Biochemist: The target is a glyoxalase family protein from Verrucomicrobiota, possibly just one domain of it: MTQAIAPILDSIGQLEIRVGDLEEARAFYVDALGVEMDSSFGQTMMLRCGDLSIMVQESTTRPIGCPIYFRVDGRVHEVAEHLKANGIHFKSGPSCIVEEFMGKSSWLGFFEDPWGNPLGLMGDMPV

The starting binder is a nanobody, numbered sequentially along the chain: EVQLVESGGGVVQPGGSLRLSCVASRIISPPRVLAWYRQTPGNQRDWLATIWPQGKQMYADSVKGRFTVSRDNAKNTVYLQMNSLRPEDTALYYCRDSPNNYWGQGTLVTVSS

The predicted pose of the binder on its target:
């Protein structure tokens, strides 16, 4: 067996989101979205999402970040309705973006936090 | 760009009510998330309430049940109804265009016994 070159970078340890106010961000991310609160200190709030940390940093600069997609395979519609009931406004979706691949359809929905940081809901559903 | 103008502040006795308005100088398209804050001398601004274009609201724990935020998109106006006012609610009240980090100049609310 030939030895394959393993990826050098193969794990993401943390994501960062910049927000305008930490108390407002807590109301959004923890109370409305249901992301687990880990700790806070200074102008930083740490969230736990599975094995991934999300650092929420209060900043006066405009938020600049990559979209973050929360995975909820098998539960896309249930979670979307739950989030809508908690006040999350989906800009689009969830909609089916892949009708069938290996017995599953793929779904994607988009929303934003109060500062316009792009967020999403993603998951595969049985066909 | 948008200029925000707050109004409706004044002097009121404890237990009283006031309604603040925040008017945008131009129609925002698409409508934006707007928030209310307040500031006492020597302190940072405190978040109070946020309202989305479709009318969904969030509140700080300190004002839940006493303050209500609402909006009229046709008038580019957001309101803050403040009930059961207390002396500690005395502050300069601001509205904020949260995504663009624009602030109004504020309206003063004084609650005095």

Where does it sit?

Structural biologist: Across a helical stretch and neighbouring loops. Binder framework residues Y37 and W47 meet target D21, E23, E24 and A27, with Y37 and CDR2's T50 hydrogen-bonding to E24. CDR2 also covers target F28, G87, H89 and P114. All structures and binding effects here are computed, not measured in a laboratory.

Biochemist: Could V33->F, M58->I and S98->I cost the binder some grip?

Structural biologist: Yes, the predicted grip loosens sharply. In the starting binder, V33 rests against target P114, M58 covers A27 and F28, and S98 grazes P114 and W115. The mutant cannot be placed reliably; added bulk near P114 may crowd the interface.

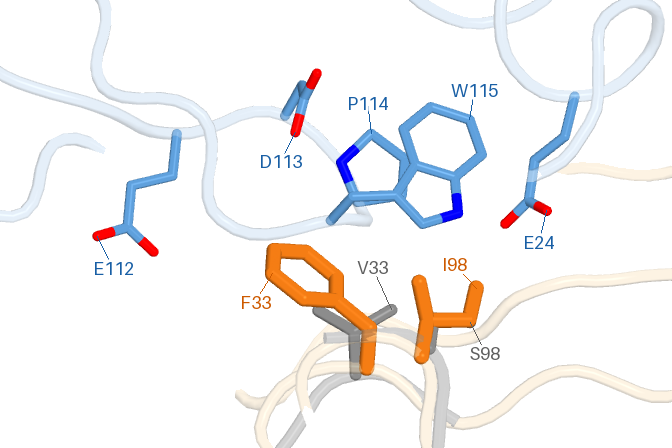
S98->I and V33->F overlaid on the earlier pose near target E24, P114 and W115, with old side chains gray, new ones orange and target residues blue. Throughout, dashed lines are the polar contacts of just the one model drawn; the text follows the consensus of the predictions, so the two can differ.

Biochemist: How would you classify Q54->K, K56->W and N101->F?

Structural biologist: Strongly affinity-reducing, by prediction. In CDR2, Q54 lies against target H89 and K56 against G87, while CDR3's N101 only brushes T60. No dependable arrangement emerges, so the cause stays open.

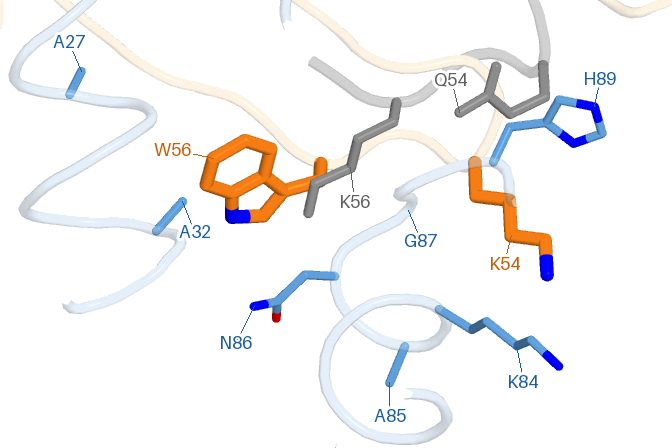
K56->W and Q54->K near target A32, G87 and H89.

Biochemist: Verdict on T50->S, S98->R and N101->R?

Structural biologist: Predicted to be very detrimental, with no trustworthy placement. Serine keeps the hydroxyl that T50 offers target E24, but the long arginines may not fit where CDR3 skims the surface.

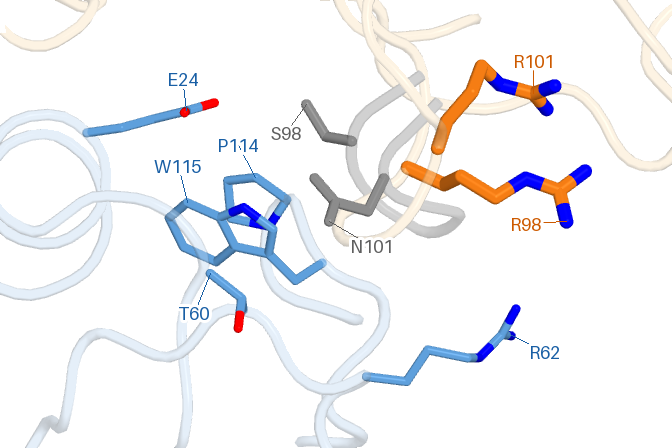
S98->R and N101->R overlaid on the earlier pose near target E24, T60 and R62.

Biochemist: Does the V33->F, W52->I, S98->R mutant gain or lose affinity?

Structural biologist: It loses much of its predicted affinity, and its position is uncertain. Binder W52 spans target F28 and P114, a nonpolar patch that isoleucine may cover less well than a flat ring.

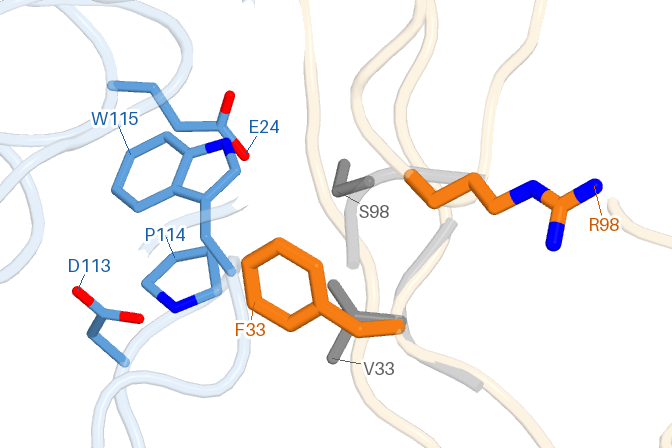
S98->R and V33->F overlaid on the earlier pose near target E24, P114 and W115.

Biochemist: Are W52->I, R96->K and P99->L favourable for binding?

Structural biologist: No, the prediction is highly unfavourable, without a credible binding mode. The ring at binder position 52 goes again. CDR3's R96 and P99 only graze target W115 and its neighbours, so their contacts explain little.

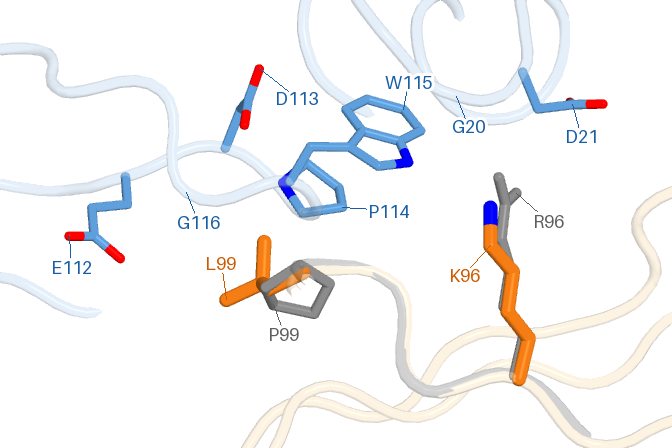
P99->L and R96->K overlaid on the earlier pose near target D21, P114 and W115.

Biochemist: Do A35->M, Q54->W and P99->A make a stronger partner than the running best?

Structural biologist: No, a far weaker one is predicted, with no settled orientation. Binder A35 sits just by target E24 and Q54 against H89; either spot may lack room for a bigger side chain.

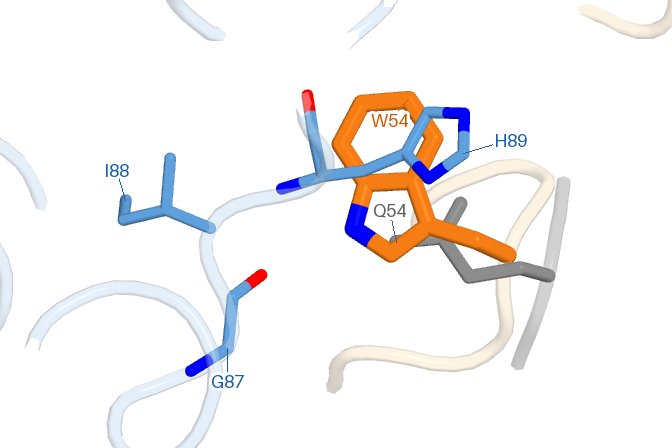
Q54->W overlaid on the earlier pose near target G87, I88 and H89.

Biochemist: Could P31->Y, K56->L and M58->L loosen the grip?

Structural biologist: Yes, the modelled grip loosens. Binder Y31 reaches target H89, where proline had no steady contact, L56 adds A32 and N86 to G87, and L58 still covers A27 and F28. However, binder V33 leaves target P114 and binder Y37 leaves D21, which may outweigh those gains.

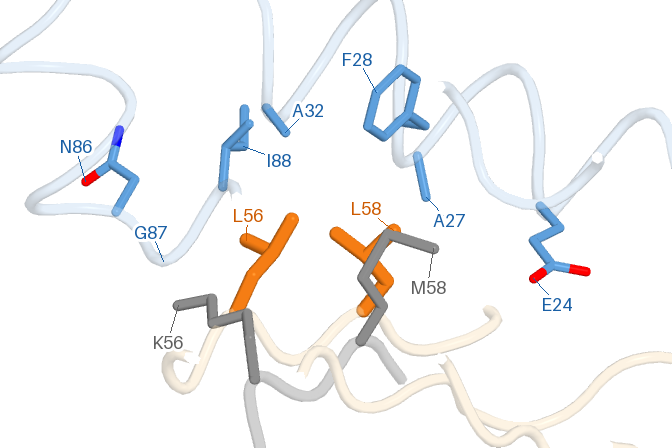
K56->L and M58->L near target A27, F28, A32 and G87.

Biochemist: Where do you class P31->D, V33->S and K56->L?

Structural biologist: As affinity-enhancing in the prediction, and this mutant becomes the running best. In CDR1, D31 hydrogen-bonds to target H89, a natural pairing of carboxylate and imidazole, while S33 only skims P114. Binder L56 adds nonpolar contact with target A32. Elsewhere, binder R96 forms a salt bridge with target E24, W52 reaches target D113, and P99 settles against target W115. K56->L also appears in the previous, weaker mutant, so it guarantees nothing.

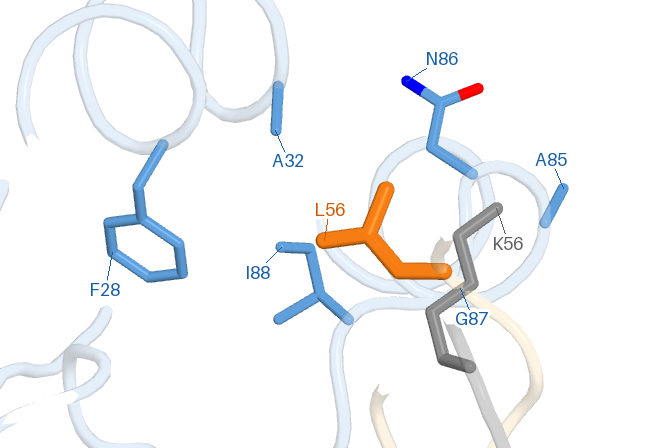
K56->L near target F28, A32 and G87.

Biochemist: Your verdict on P30->D, W52->Y and M58->L?

Structural biologist: Severely detrimental, as computed. Binder Y52 keeps target P114 but loses tryptophan's contacts with F28 and D113, and binder D30 gives up a faint touch on H89. Binder L58 retains methionine's partners. Uncovering target F28 may matter in this combination.

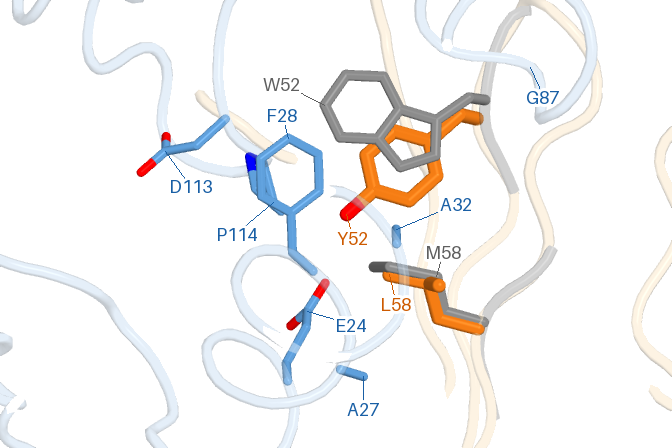
W52->Y and M58->L near target A27, F28 and P114.

Biochemist: Is affinity gained or lost with D31->Y, S98->V and P99->L?

Structural biologist: A large loss is predicted, and the mutant has no reliable placement. It removes the binder carboxylate that bonds to target H89 and the proline lying against W115 and G116; either could contribute.

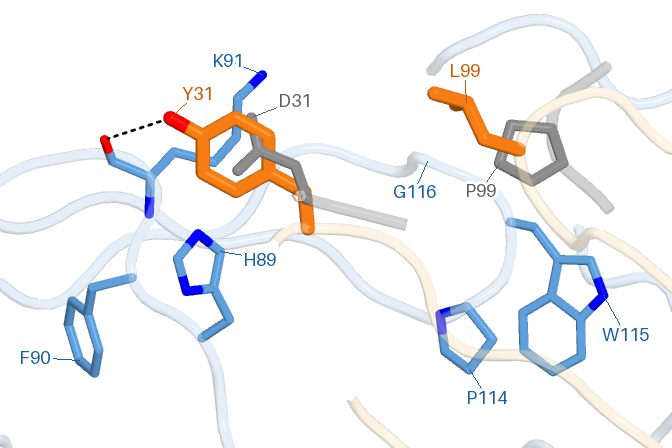
D31->Y and P99->L near target H89, W115 and G116.

Biochemist: Would T50->V, G55->I and P99->Q be a favourable change?

Structural biologist: No, markedly unfavourable by prediction, with the geometry unresolved. Valine resembles binder T50 in shape but cannot replace its hydrogen bond to target E24, a plausible cost. Binder G55 has no steady contact to lose.

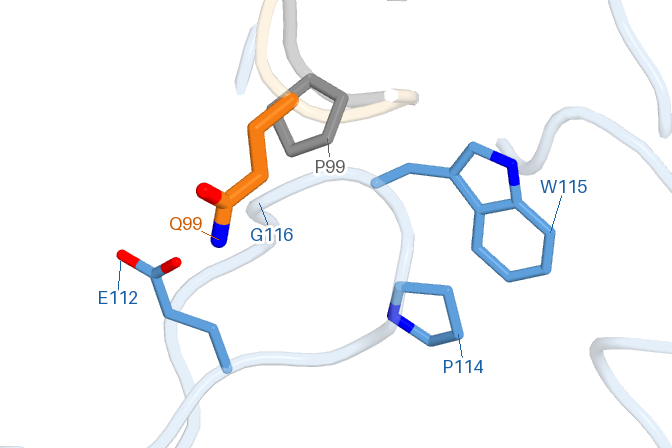
P99->Q overlaid on the earlier pose near target P114, W115 and G116.

Biochemist: Do A35->G, L56->H and P99->L give the target a stronger partner?

Structural biologist: No, a weaker one in the model. Binder H56 hydrogen-bonds to the backbone of target N86 but leaves A32, L99 keeps target W115 without G116, and G35 no longer brushes target E24. Binder W52 shifts from target D113 toward A32 and G87, and binder D31 nestles less closely against H89. The new bond apparently cannot compensate.

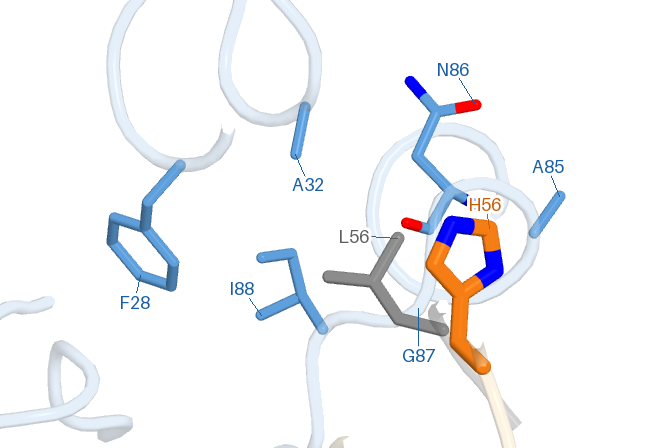
L56->H near target A32, N86 and G87.

Biochemist: Might Q54->K, S98->G and P99->N cost some grip?

Structural biologist: Yes, a great deal of predicted grip, leaving the placement doubtful. In the running best, Q54 hydrogen-bonds to target H89, which lysine may not reproduce. Binder P99's ring also disappears from beside target W115.

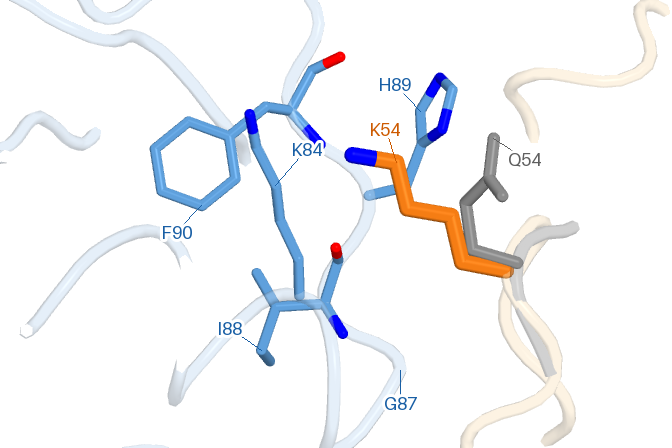
Q54->K overlaid on the earlier pose near target G87 and H89.

Biochemist: How do you classify D31->S, G55->T and R96->K?

Structural biologist: Affinity-reducing, the prediction says. Binder T55 gains a hydrogen bond to the backbone of target G87, but binder positions 31 and 54 both lose theirs to H89. Binder K96, though still positive, drops the salt bridge to target E24. Those polar losses probably dominate.

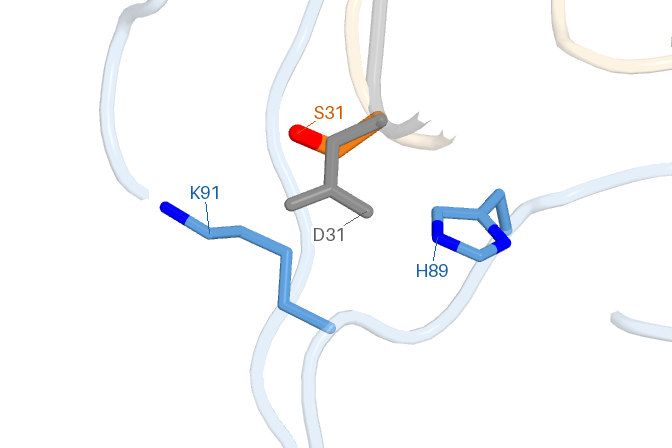
D31->S near target H89 and K91.

Biochemist: And the verdict on W52->E, Q54->L and L56->Y?

Structural biologist: Heavily detrimental in the computation, with no convincing fit. Glutamate would put a charge by target F28 and P114, leucine cannot hydrogen-bond to target H89, and tyrosine may be too large beside target A32.

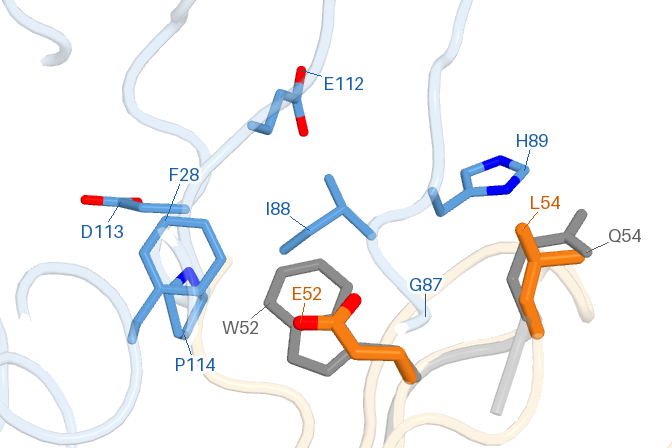
W52->E and Q54->L overlaid on the earlier pose near target F28, H89 and P114.

Biochemist: Do R96->H, S98->G and P99->G raise or lower affinity?

Structural biologist: Predicted affinity falls steeply, and the binder sits differently. Its H96 loses the salt bridge to target E24, while the glycines leave target W115 and only brush the K84 and A85 region. A floppier CDR3 may be responsible.

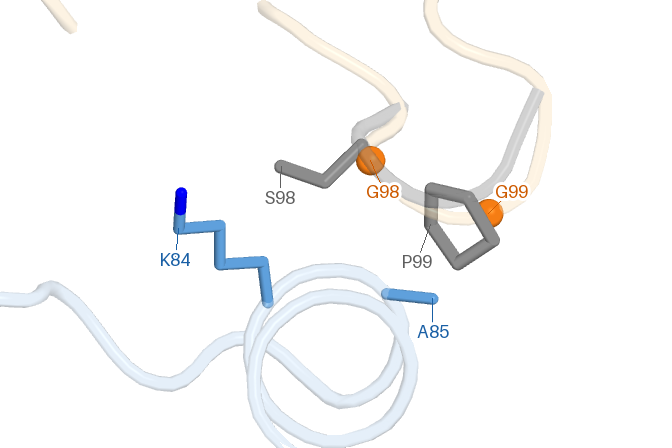
S98->G and P99->G near target K84 and A85, with the old binder overlaid.

Biochemist: Is the combination W52->Y, P53->G and P99->Y favourable?

Structural biologist: Yes, highly favourable by prediction, and it becomes the running best. Binder Y52 contacts target F28, I88 and P114 and hydrogen-bonds to the backbone of E112. Binder Q54 gains a backbone-to-backbone bond with target G87, and T50 leans against target E24. Binder Y99 keeps G116 but not W115, and R96's salt bridge goes. Tyrosine made no such backbone bond in the earlier W52->Y mutant, so binder G53, itself only grazing the target, may let CDR2 settle. No mutant isolates that effect.

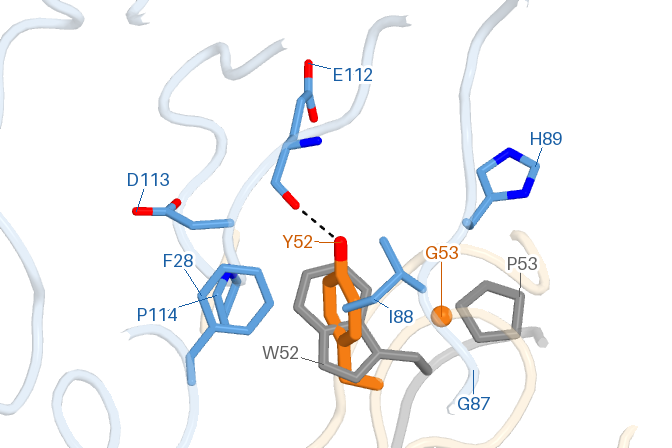
W52->Y and P53->G near target F28, I88, E112 and P114.

Biochemist: Do G55->R, L56->A and S98->V make a stronger partner than the running best?

Structural biologist: No, a much weaker one is expected, and it cannot be positioned with confidence. Alanine is probably too short to match binder L56's coverage of target F28, A32 and G87, and arginine may crowd G87.

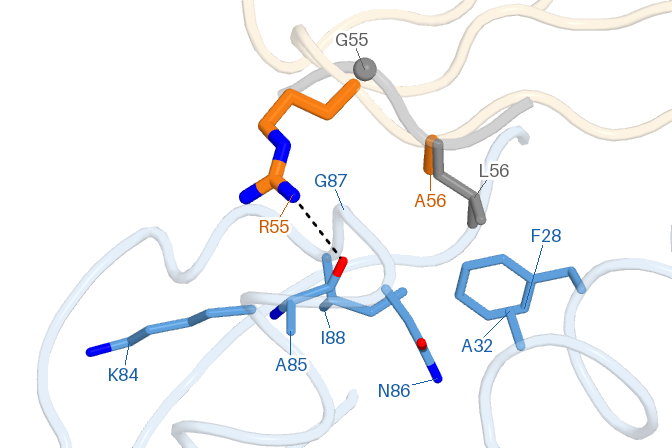
L56->A and G55->R near target F28, A32 and G87.

Biochemist: Which design is best overall?

Structural biologist: The one carrying P31->D, V33->S, W52->Y, P53->G, K56->L and P99->Y, predicted to bind far better than the start, with a confidently modelled interface: EVQLVESGGGVVQPGGSLRLSCVASRIISPDRSLAWYRQTPGNQRDWLATIYGQGLQMYADSVKGRFTVSRDNAKNTVYLQMNSLRPEDTALYYCRDSYNNYWGQGTLVTVSS

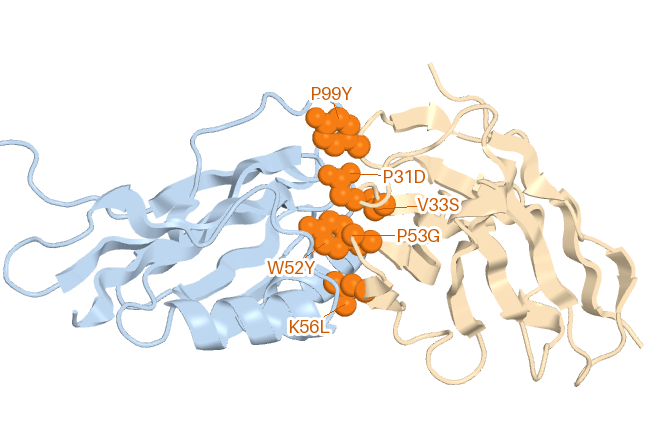
The final complex, with the target pale blue, the binder pale orange and side chains that differ from the start as orange spheres.

Biochemist: So what does this target want from a binder?

Structural biologist: The predictions favor a nonpolar centre ringed by hydrogen bonds. Binder Y52, L56 and M58 cover target F28 and its surroundings, with tyrosine also bonding to target backbone when accompanied by G53 and Y99. Target H89 takes polar partners, binder D31 and Q54, and target E24 takes the hydroxyls of binder Y37 and T50. In the framework, W47 lies along the target helix and D61 forms a salt bridge with target R26, while CDR3's Y99 rests on target G116.

The predictions disfavor losing the aromatic ring at binder position 52, removing those polar partners, or putting bulk at 33 or 55. Every mutant replacing binder S98 or M58 also fares worse. Since substitutions always come in groups, these preferences remain inferences about combinations.